# A nanobody against a MafI family immunity protein

The nanobody covered a mostly helical surface of a MafI family immunity protein from Microbulbifer, where acidic side chains lay beside a patch of small and nonpolar residues. All structures here were modeled, and every effect on binding is a prediction drawn from them, not a measurement.

Target sequence: MSTINMEYLIKEGRELLQNLEDLASSYHVKSDMHEKLSWETVGIGGMLSQLVSGSELTYSLISSNLEKEWGQELVDSHPDLFKRVYRFRDAYYRAKNT

Starting nanobody: QVQLVESGGGLVQAGDSLTLSCAASGRTSSIYAMGWFRQHPGKEREFVASIMIFTGRTYYADSVKGRFTISRDDVKNMVYLQMNSLKPEDTAVYYCAAGRRFLRFSDPGYIDYWGQGTQVTVSS

A model of the two together, with the target as the first chain:
């Protein structure tokens, strides 16, 4: 159960980027919600770039800060997406420390 | 660190088509989006089109939507801009651009790397 499947993690990362991009498009580009989602795509993009290239995993992202980064309104509006991002960050962190 | 080299510019007639190419080399793992800007004489660079490396999602300026198509070759790290139904107002220097902020790519202040530019001239 705890074996990390890198192909699955990469697939999830790509799907999260698509979902975050879709969600961001529903907000005005100058809104706080769009800015928060934009920064999330930068973070996942960086982790995904390393996973795809087989590079050393160097991101030290703390999933426990994710709720503060998103803010309550975004978390409450999109709890399932929030949980998927949280799990992705955790899986990346476990892969980094294995 | 990342080098961007454009090619394919030139002189064409109104109504013609033209394809621009951009080759990325160097530390390309640091870029997540590529695209094109253009600069008319005496004006600021303006966004034309972008593509997200990992999702393939594209975005276009309203002025080129339906006429221009951006595409990417993942293996070659190449991005293309197919420009159809060219108009004299498309005359500009076209710049390849790359960076990490796909969702803010339309703002030149968020671009990490620029090419040297290639001239496109559309005569009436």
């Amino acid at each position: 159960m705890s074996t990390i499947n890198m192909e699955y993690l990469i697939k999830e990362g790509r799907e999260l980027l698509q979902n975050l991009e879709d969600l961001a498009s529903s907000y005005h580009v100058k809104s706080d919600m769009h800015e928060k989602l934009s920064w999330e795509t930068v973070g996942i993009g960086g982790m995904l770039s390393q996973l795809v290239s087989g590079s050393e995993l160097t991101y030290s992202l703390i999933s426990s800060n994710l709720e503060k980064e998103w803010g309550q309104e975004l978390v409450d509006s999109h709890p399932d997406l929030f949980k998927r991002v949280y799990r992705f960050r955790d899986a990346y962190y476990r892969a980094k420390n294995t | 660190q990342v080098q961007l080299v454009e090619s394919g510019g030139g002189l064409v007639q109104a109504g013609d088509s033209l394809t621009l190419s951009c080759a990325a080399s160097g530390r390309t793992s640091s870029i997540y989006a590529m695209g094109w800007f253009r600069q008319h004489p005496g004006k600021e660079r303006e966004f034309v089109a972008s593509i997200m490396i990992f999702t393939g999602r594209t975005y276009y300026a309203d002025s080129v939507k339906g006429r221009f198509t951006i595409s990417r070759d993942d293996v070659k790290n190449m991005v293309y801009l197919q420009m159809n139904s060219l108009k004299p107002e498309d005359t500009a220097v076209y710049y390849c651009a790359a960076g990490r902020r796909f969702l803010r790519f339309s703002d030149p202040g968020y671009i990490d790397y620029w090419g040297q530019g290639t001239q496109v001239t559309v005569s009436s």

Numbering runs sequentially along each chain, not by an antibody scheme. Initially, the nanobody's CDR1 loop lay against the target's Val42, Gly45, Gly46 and Ser49. CDR2 covered the target's helix around Leu17 and Glu21, and CDR3 reached from Glu21 across to Glu35 and Ser38. Each mutant was made from the current lead and compared with it.

## 1. Leucine in place of Thr55

With leucine in place of Thr55 in CDR2, the mutant ranked lower than the starting design. Threonine had rested against the target's Leu17, Gln18 and Glu21 and hydrogen-bonded to Glu21. Leucine is larger and cannot make that bond, which may explain the result, although the mutant could not be placed reliably.

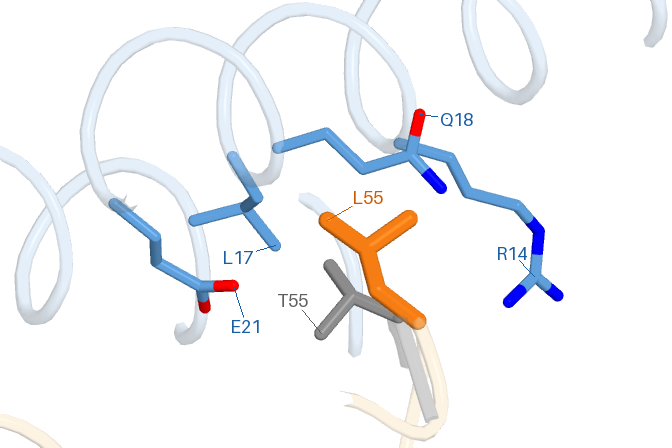
Leucine in place of Thr55, overlaid on the earlier pose near target Leu17, Gln18 and Glu21, with the old side chain gray, the new one orange and target residues blue. The close-ups each come from a single predicted structure, whose polar contacts are dashed; only those that persist from model to model count as bonds in the text.

## 2. Arginine in place of Met52

Arginine in place of Met52 in CDR2 was predicted to be deleterious. Methionine had made a nonpolar contact with the target's Leu17. The mutant's pose was uncertain, but a long, charged side chain plausibly fitted poorly there.

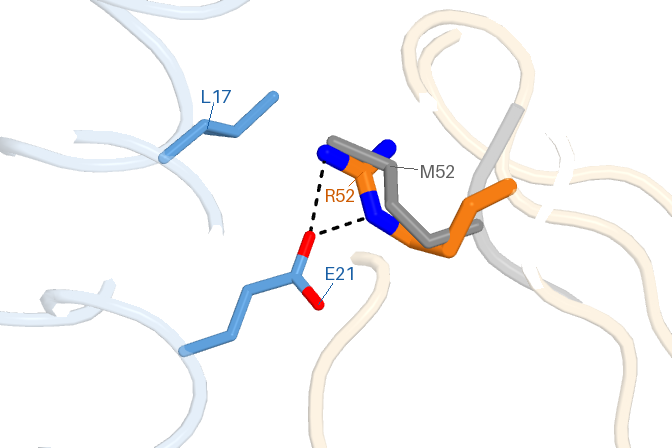
Arginine in place of Met52, with target Leu17 and Glu21.

## 3. Arginine in place of Phe54, histidine in place of Arg104

Arginine in place of Phe54 in CDR2, together with histidine in place of Arg104 in CDR3, gave a poorer predicted binder. Phe54 had lain against the target's Leu17, Gly45, Leu48 and Ser49, while Arg104 formed a salt bridge with Glu35. No dependable pose emerged. Either putting charge into a nonpolar patch or weakening the ion pair could have been responsible.

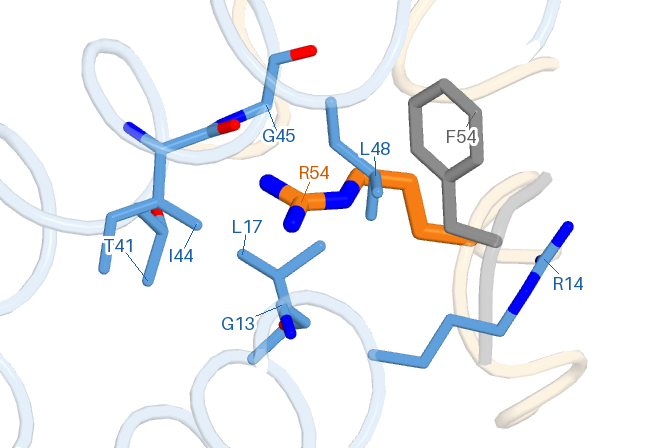
Arginine in place of Phe54, overlaid on the earlier pose near target Arg14, Leu17, Gly45 and Leu48.

## 4. Leucine in place of Tyr32

With leucine in place of Tyr32 in CDR1, the mutant ranked far higher and became the current lead. Leucine kept contact with the target's Val42 and Gly45 but gave up tyrosine's packing and hydrogen bond at Gly46. Elsewhere, the nanobody's Tyr59 gained a hydrogen bond to target Glu21 and its Phe102 reached Thr41, while its Phe54 and Leu103 lost contact with Gly45 and Ala24, respectively. The loops may have settled differently, but these exchanges did not clearly explain so large a gain.

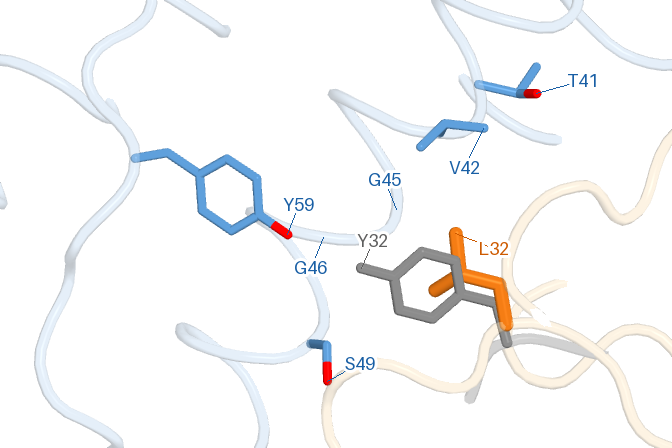
Leucine in place of Tyr32, with target Val42, Gly45, Gly46 and Ser49.

## 5. Asparagine in place of Arg101

Asparagine in place of Arg101 in CDR3 was predicted to be beneficial and was carried forward. It gave up arginine's salt bridge to target Glu35 and contact with Trp39, but still hydrogen-bonded to Ser38 and touched Val42. The nanobody's Tyr110 now met both Glu35 and Trp39, and its Leu103 regained Ala24, while the new Tyr59 and Phe102 contacts disappeared. A shorter side chain may have let CDR3 sit more comfortably.

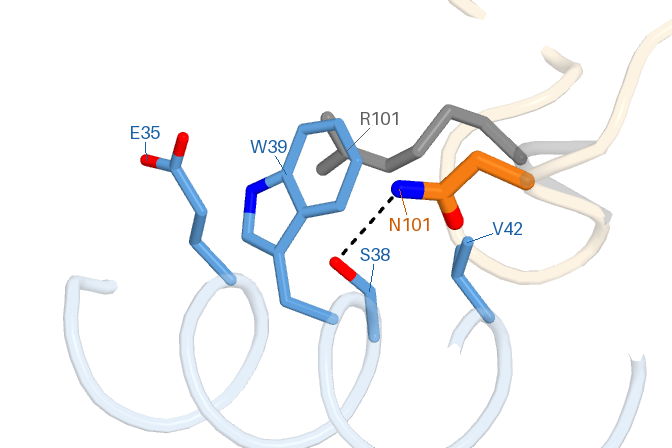
Asparagine in place of Arg101, with target Glu35, Ser38, Trp39 and Val42.

## 6. Aspartate in place of Ser29

Aspartate in place of Ser29 in CDR1 was predicted to be neutral, so serine stayed. Both made the same backbone hydrogen bond with the target's Ser49, an interaction that probably depended little on the side chain.

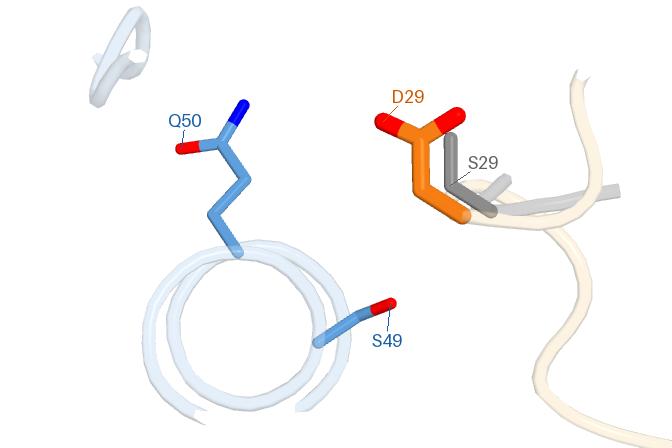
Aspartate in place of Ser29, with target Ser49 and Gln50.

## 7. Tyrosine in place of Leu32

Putting tyrosine back in place of Leu32 left the ranking about level, and the current lead kept leucine. The packing and hydrogen bond at target Gly46 returned, as did the contact between the nanobody's Phe54 and Gly45. Leucine's earlier advantage thus seemed to depend on context, since it vanished once the nanobody carried Asn101.

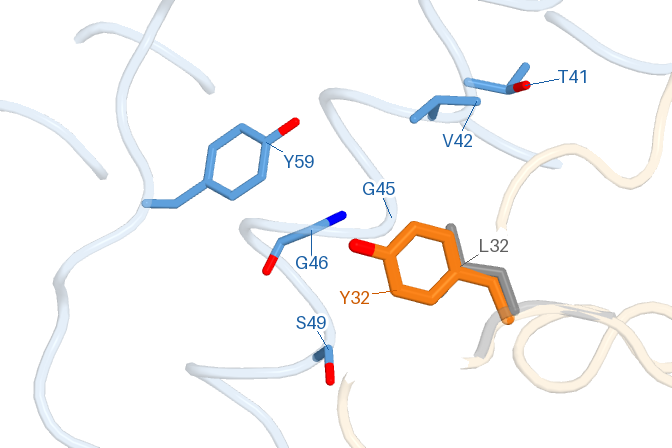
Tyrosine in place of Leu32, with target Val42, Gly45, Gly46 and Ser49.

## 8. Aspartate in place of Thr55, phenylalanine in place of Arg100

The mutant with aspartate in place of Thr55 and phenylalanine in place of Arg100 in CDR3 ranked far worse. Its position on the target was unresolved. Aspartate would bring a negative charge to where threonine had bonded with target Glu21, making repulsion plausible. However, Arg100 had touched target Val42, and the effect of replacing it could not be separated.

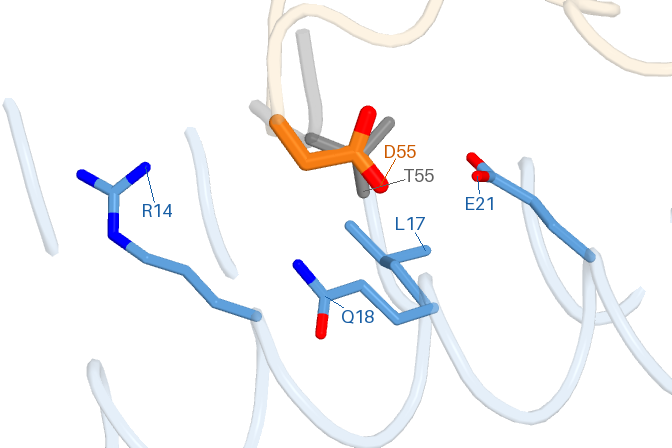
Aspartate in place of Thr55, overlaid on the earlier pose near target Leu17, Gln18 and Glu21.

## 9. Leucine in place of Phe102

Leucine in place of Phe102 in CDR3 was predicted to be severely damaging. Leucine still touched target Glu21 and added Thr41, and the nanobody's Tyr59 bonded to Glu21 again. However, its Met52 lost contact with target Leu17, Asn101 its packing against Ser38, and Tyr110 its bond to Glu35. These scattered losses suggested that the aromatic ring helped hold the loops in position.

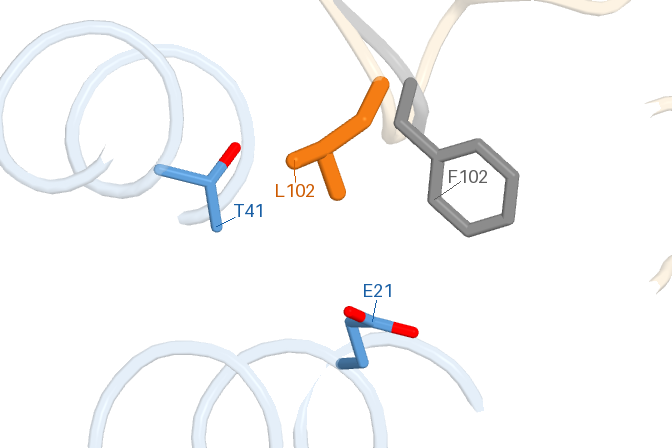
Leucine in place of Phe102, with target Glu21 and Thr41.

## 10. Tyrosine in place of Arg57

Tyrosine in place of Arg57 in CDR2 made a much poorer predicted binder. In the current lead, arginine formed salt bridges with the target's Glu21 and Asp22. Tyrosine touched both, reached Gln18 and hydrogen-bonded to Asp22, but it carried no positive charge. Charge pairing apparently mattered more here than broader contact.

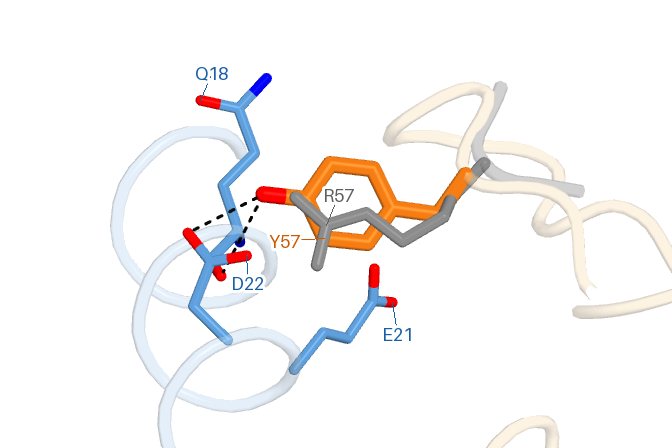
Tyrosine in place of Arg57, with target Gln18, Glu21 and Asp22.

## 11. Aspartate in place of Ser29, phenylalanine in place of Met52

Combining aspartate in place of Ser29 with phenylalanine in place of Met52 lowered the ranking. Asp29 kept the backbone bond to target Ser49 and had been neutral alone, which pointed to Phe52. The ring touched the target's Leu17 and Glu21, while the nanobody's Thr55 stopped packing against Glu21, perhaps because it was crowded out.

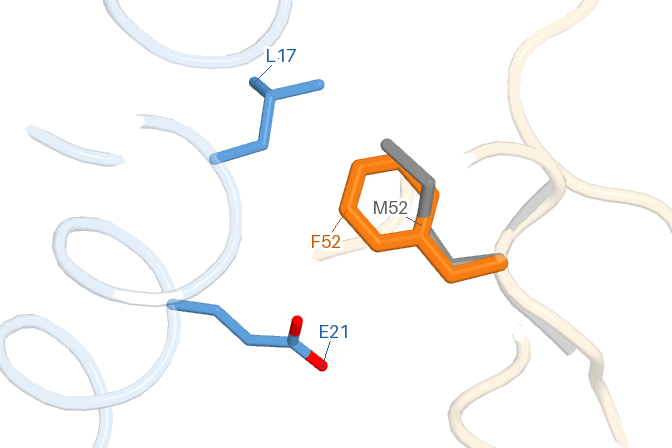
Phenylalanine in place of Met52, with target Leu17 and Glu21.

## 12. Isoleucine in place of Thr55 and of Leu103

With isoleucine in place of both Thr55 and Leu103, the mutant ranked worse. In CDR3, Ile103 retained leucine's contacts with the target's Glu21, Ala24, Ser38 and Thr41. Ile55 touched only Gln18, losing Leu17 and the bond to Glu21, although the nanobody's Tyr59 moved in on that glutamate. Losing threonine seemed the likelier cause, but neither change was tested alone.

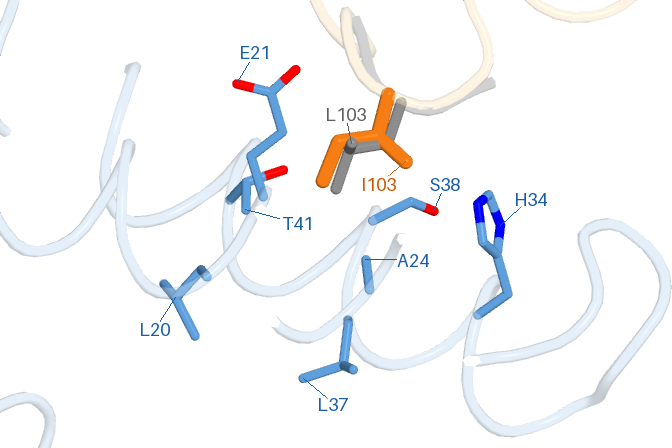
Isoleucine in place of Leu103, with target Glu21, Ala24, Ser38 and Thr41.

## 13. Arginine in place of Ser29, alanine in place of Met52

Arginine in place of Ser29, paired with alanine in place of Met52, gave a better predicted binder, and both changes entered the current lead. Arg29 kept the backbone bond to target Ser49 and added a hydrogen bond to Ser55. Ala52 gave up target Leu17 and only grazed Glu21. The gain could have come from the new bond, from extra room around CDR2, or from both.

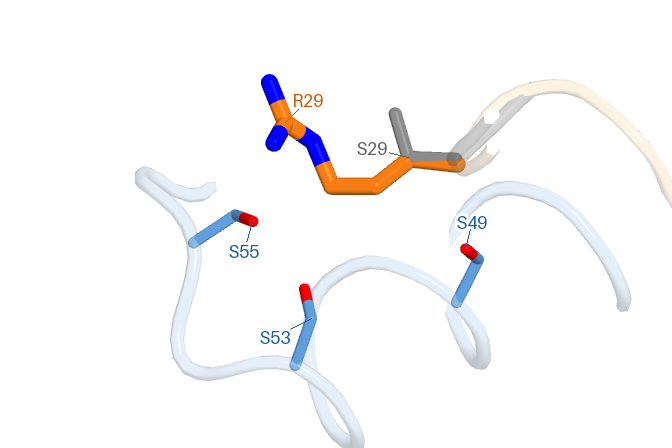
Arginine in place of Ser29, with target Ser49, Ser53 and Ser55.

## 14. Arginine in place of Thr55

With arginine in place of Thr55, the mutant ranked far lower. Modeling found no convincing pose. Although a positive charge might seem to suit the target's Glu21, this site probably needed threonine's compact shape and hydroxyl to fit among Leu17, Gln18 and Glu21.

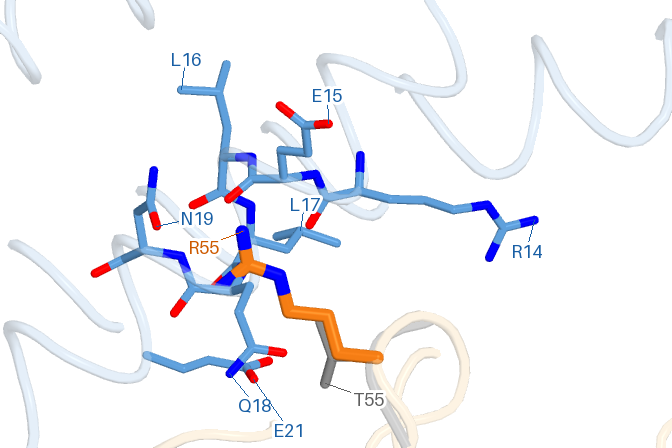
Arginine in place of Thr55, overlaid on the earlier pose near target Arg14, Leu17, Gln18 and Glu21.

## 15. Aspartate in place of Asn101

Aspartate in place of Asn101 was predicted to be tolerated, without gain, so asparagine remained. Aspartate kept target Val42 but lost Ser38. The nanobody's Arg104 also lost a hydrogen bond to the backbone of target Val29, and its Tyr110 lost the bond to Glu35. That these losses cost so little suggested that short length mattered more at position 101 than particular bonds.

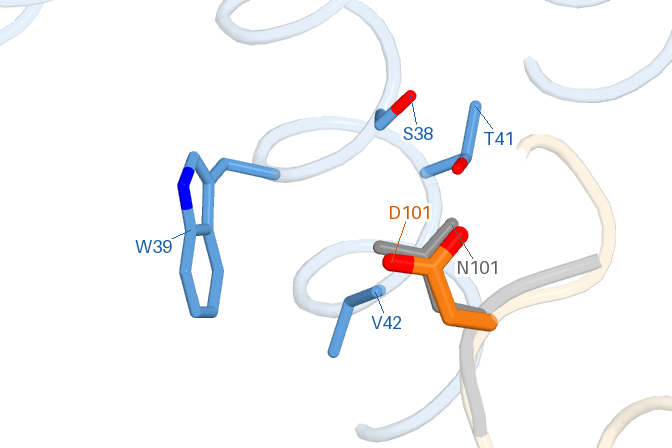
Aspartate in place of Asn101, with target Ser38, Trp39 and Val42.

## 16. Tryptophan in place of Arg29

Tryptophan in place of Arg29 ranked about the same and was not adopted. The backbone bond to target Ser49 survived, while the bond to Ser55 did not. The latter therefore looked dispensable, hinting, without proof, that Ala52 had contributed to the earlier gain.

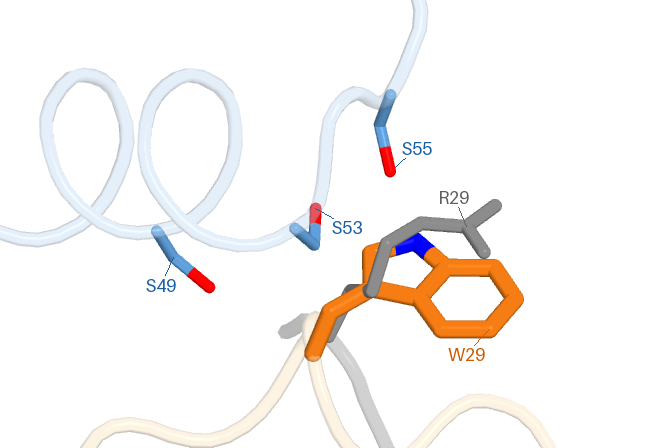
Tryptophan in place of Arg29, with target Ser49, Ser53 and Ser55.

## 17. Phenylalanine in place of Leu32

Phenylalanine in place of Leu32 was predicted to be neutral, leaving the current lead unchanged. The ring added target Gly46 to leucine's Val42 and Gly45, while the nanobody's Arg29 reached Ser53 and its Phe54 reached Gly45. Covering more of this glycine-rich patch brought no evident benefit.

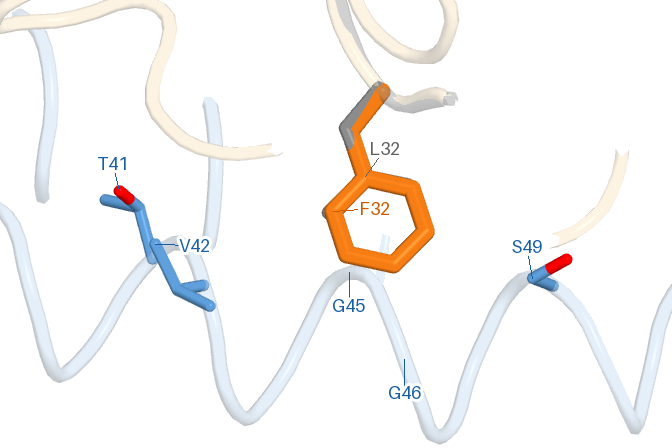
Phenylalanine in place of Leu32, with target Val42, Gly45 and Gly46.

## 18. Tyrosine in place of Leu32

Tyrosine in place of Leu32, now alongside Arg29 and Ala52, ranked neither better nor worse, and leucine stayed. Tyrosine gained the same contacts as phenylalanine, with no hydrogen bond to target Gly46, while the nanobody's Arg100 lost contact with Val42. Aliphatic and aromatic side chains appeared to serve equally well here.

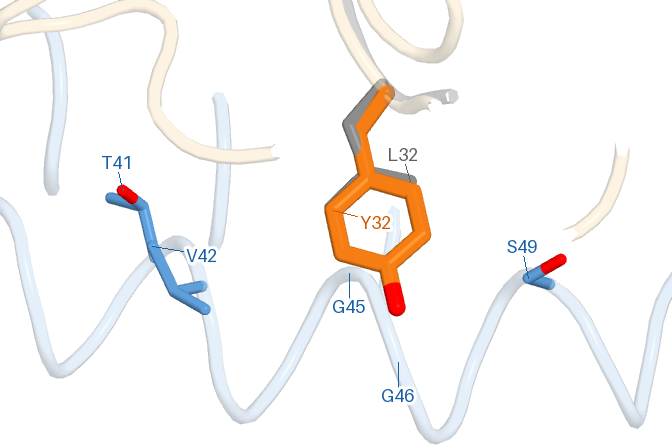
Tyrosine in place of Leu32, with target Val42, Gly45 and Gly46.

## What the target wants from a binder

The best design was mutant 13, which differed from the start by Arg29, Leu32, Ala52 and Asn101. It ranked far higher than the starting nanobody, and its interface was modeled with confidence.

Final nanobody: QVQLVESGGGLVQAGDSLTLSCAASGRTRSILAMGWFRQHPGKEREFVASIAIFTGRTYYADSVKGRFTISRDDVKNMVYLQMNSLKPEDTAVYYCAAGRNFLRFSDPGYIDYWGQGTQVTVSS

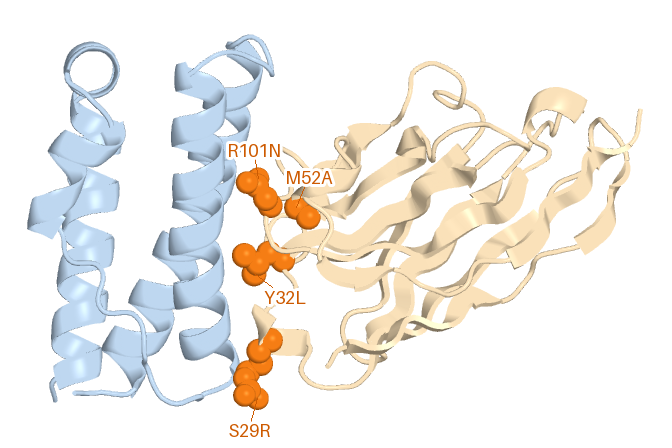
The final complex, with the target pale blue, the nanobody pale orange and side chains that differ from the start as orange spheres.

The predictions favored a specific arrangement around the target's Glu21 and Asp22: a positive charge at nanobody position 57, a compact hydroxyl-bearing threonine at 55 and an aromatic ring at 102. The nanobody's Phe54 covered the nonpolar patch at target Leu17 and Leu48, Leu103 lay against Ala24 and Thr41, and Arg104 paired with Glu35. These three were only changed alongside other residues, so their individual importance remained uncertain.

Near the target's Ser38 and Val42, the models preferred a short polar residue at nanobody position 101. Alanine suited position 52, at least together with Arg29. CDR1 was more permissive: position 29 kept its backbone bond with every side chain tried, and position 32 accepted leucine, phenylalanine or tyrosine in the later leads.

The predictions argued against bulky residues at 52, larger or charged replacements at 55, and removing either the charge at 57 or the ring at 102, even when the substitute touched more of the target.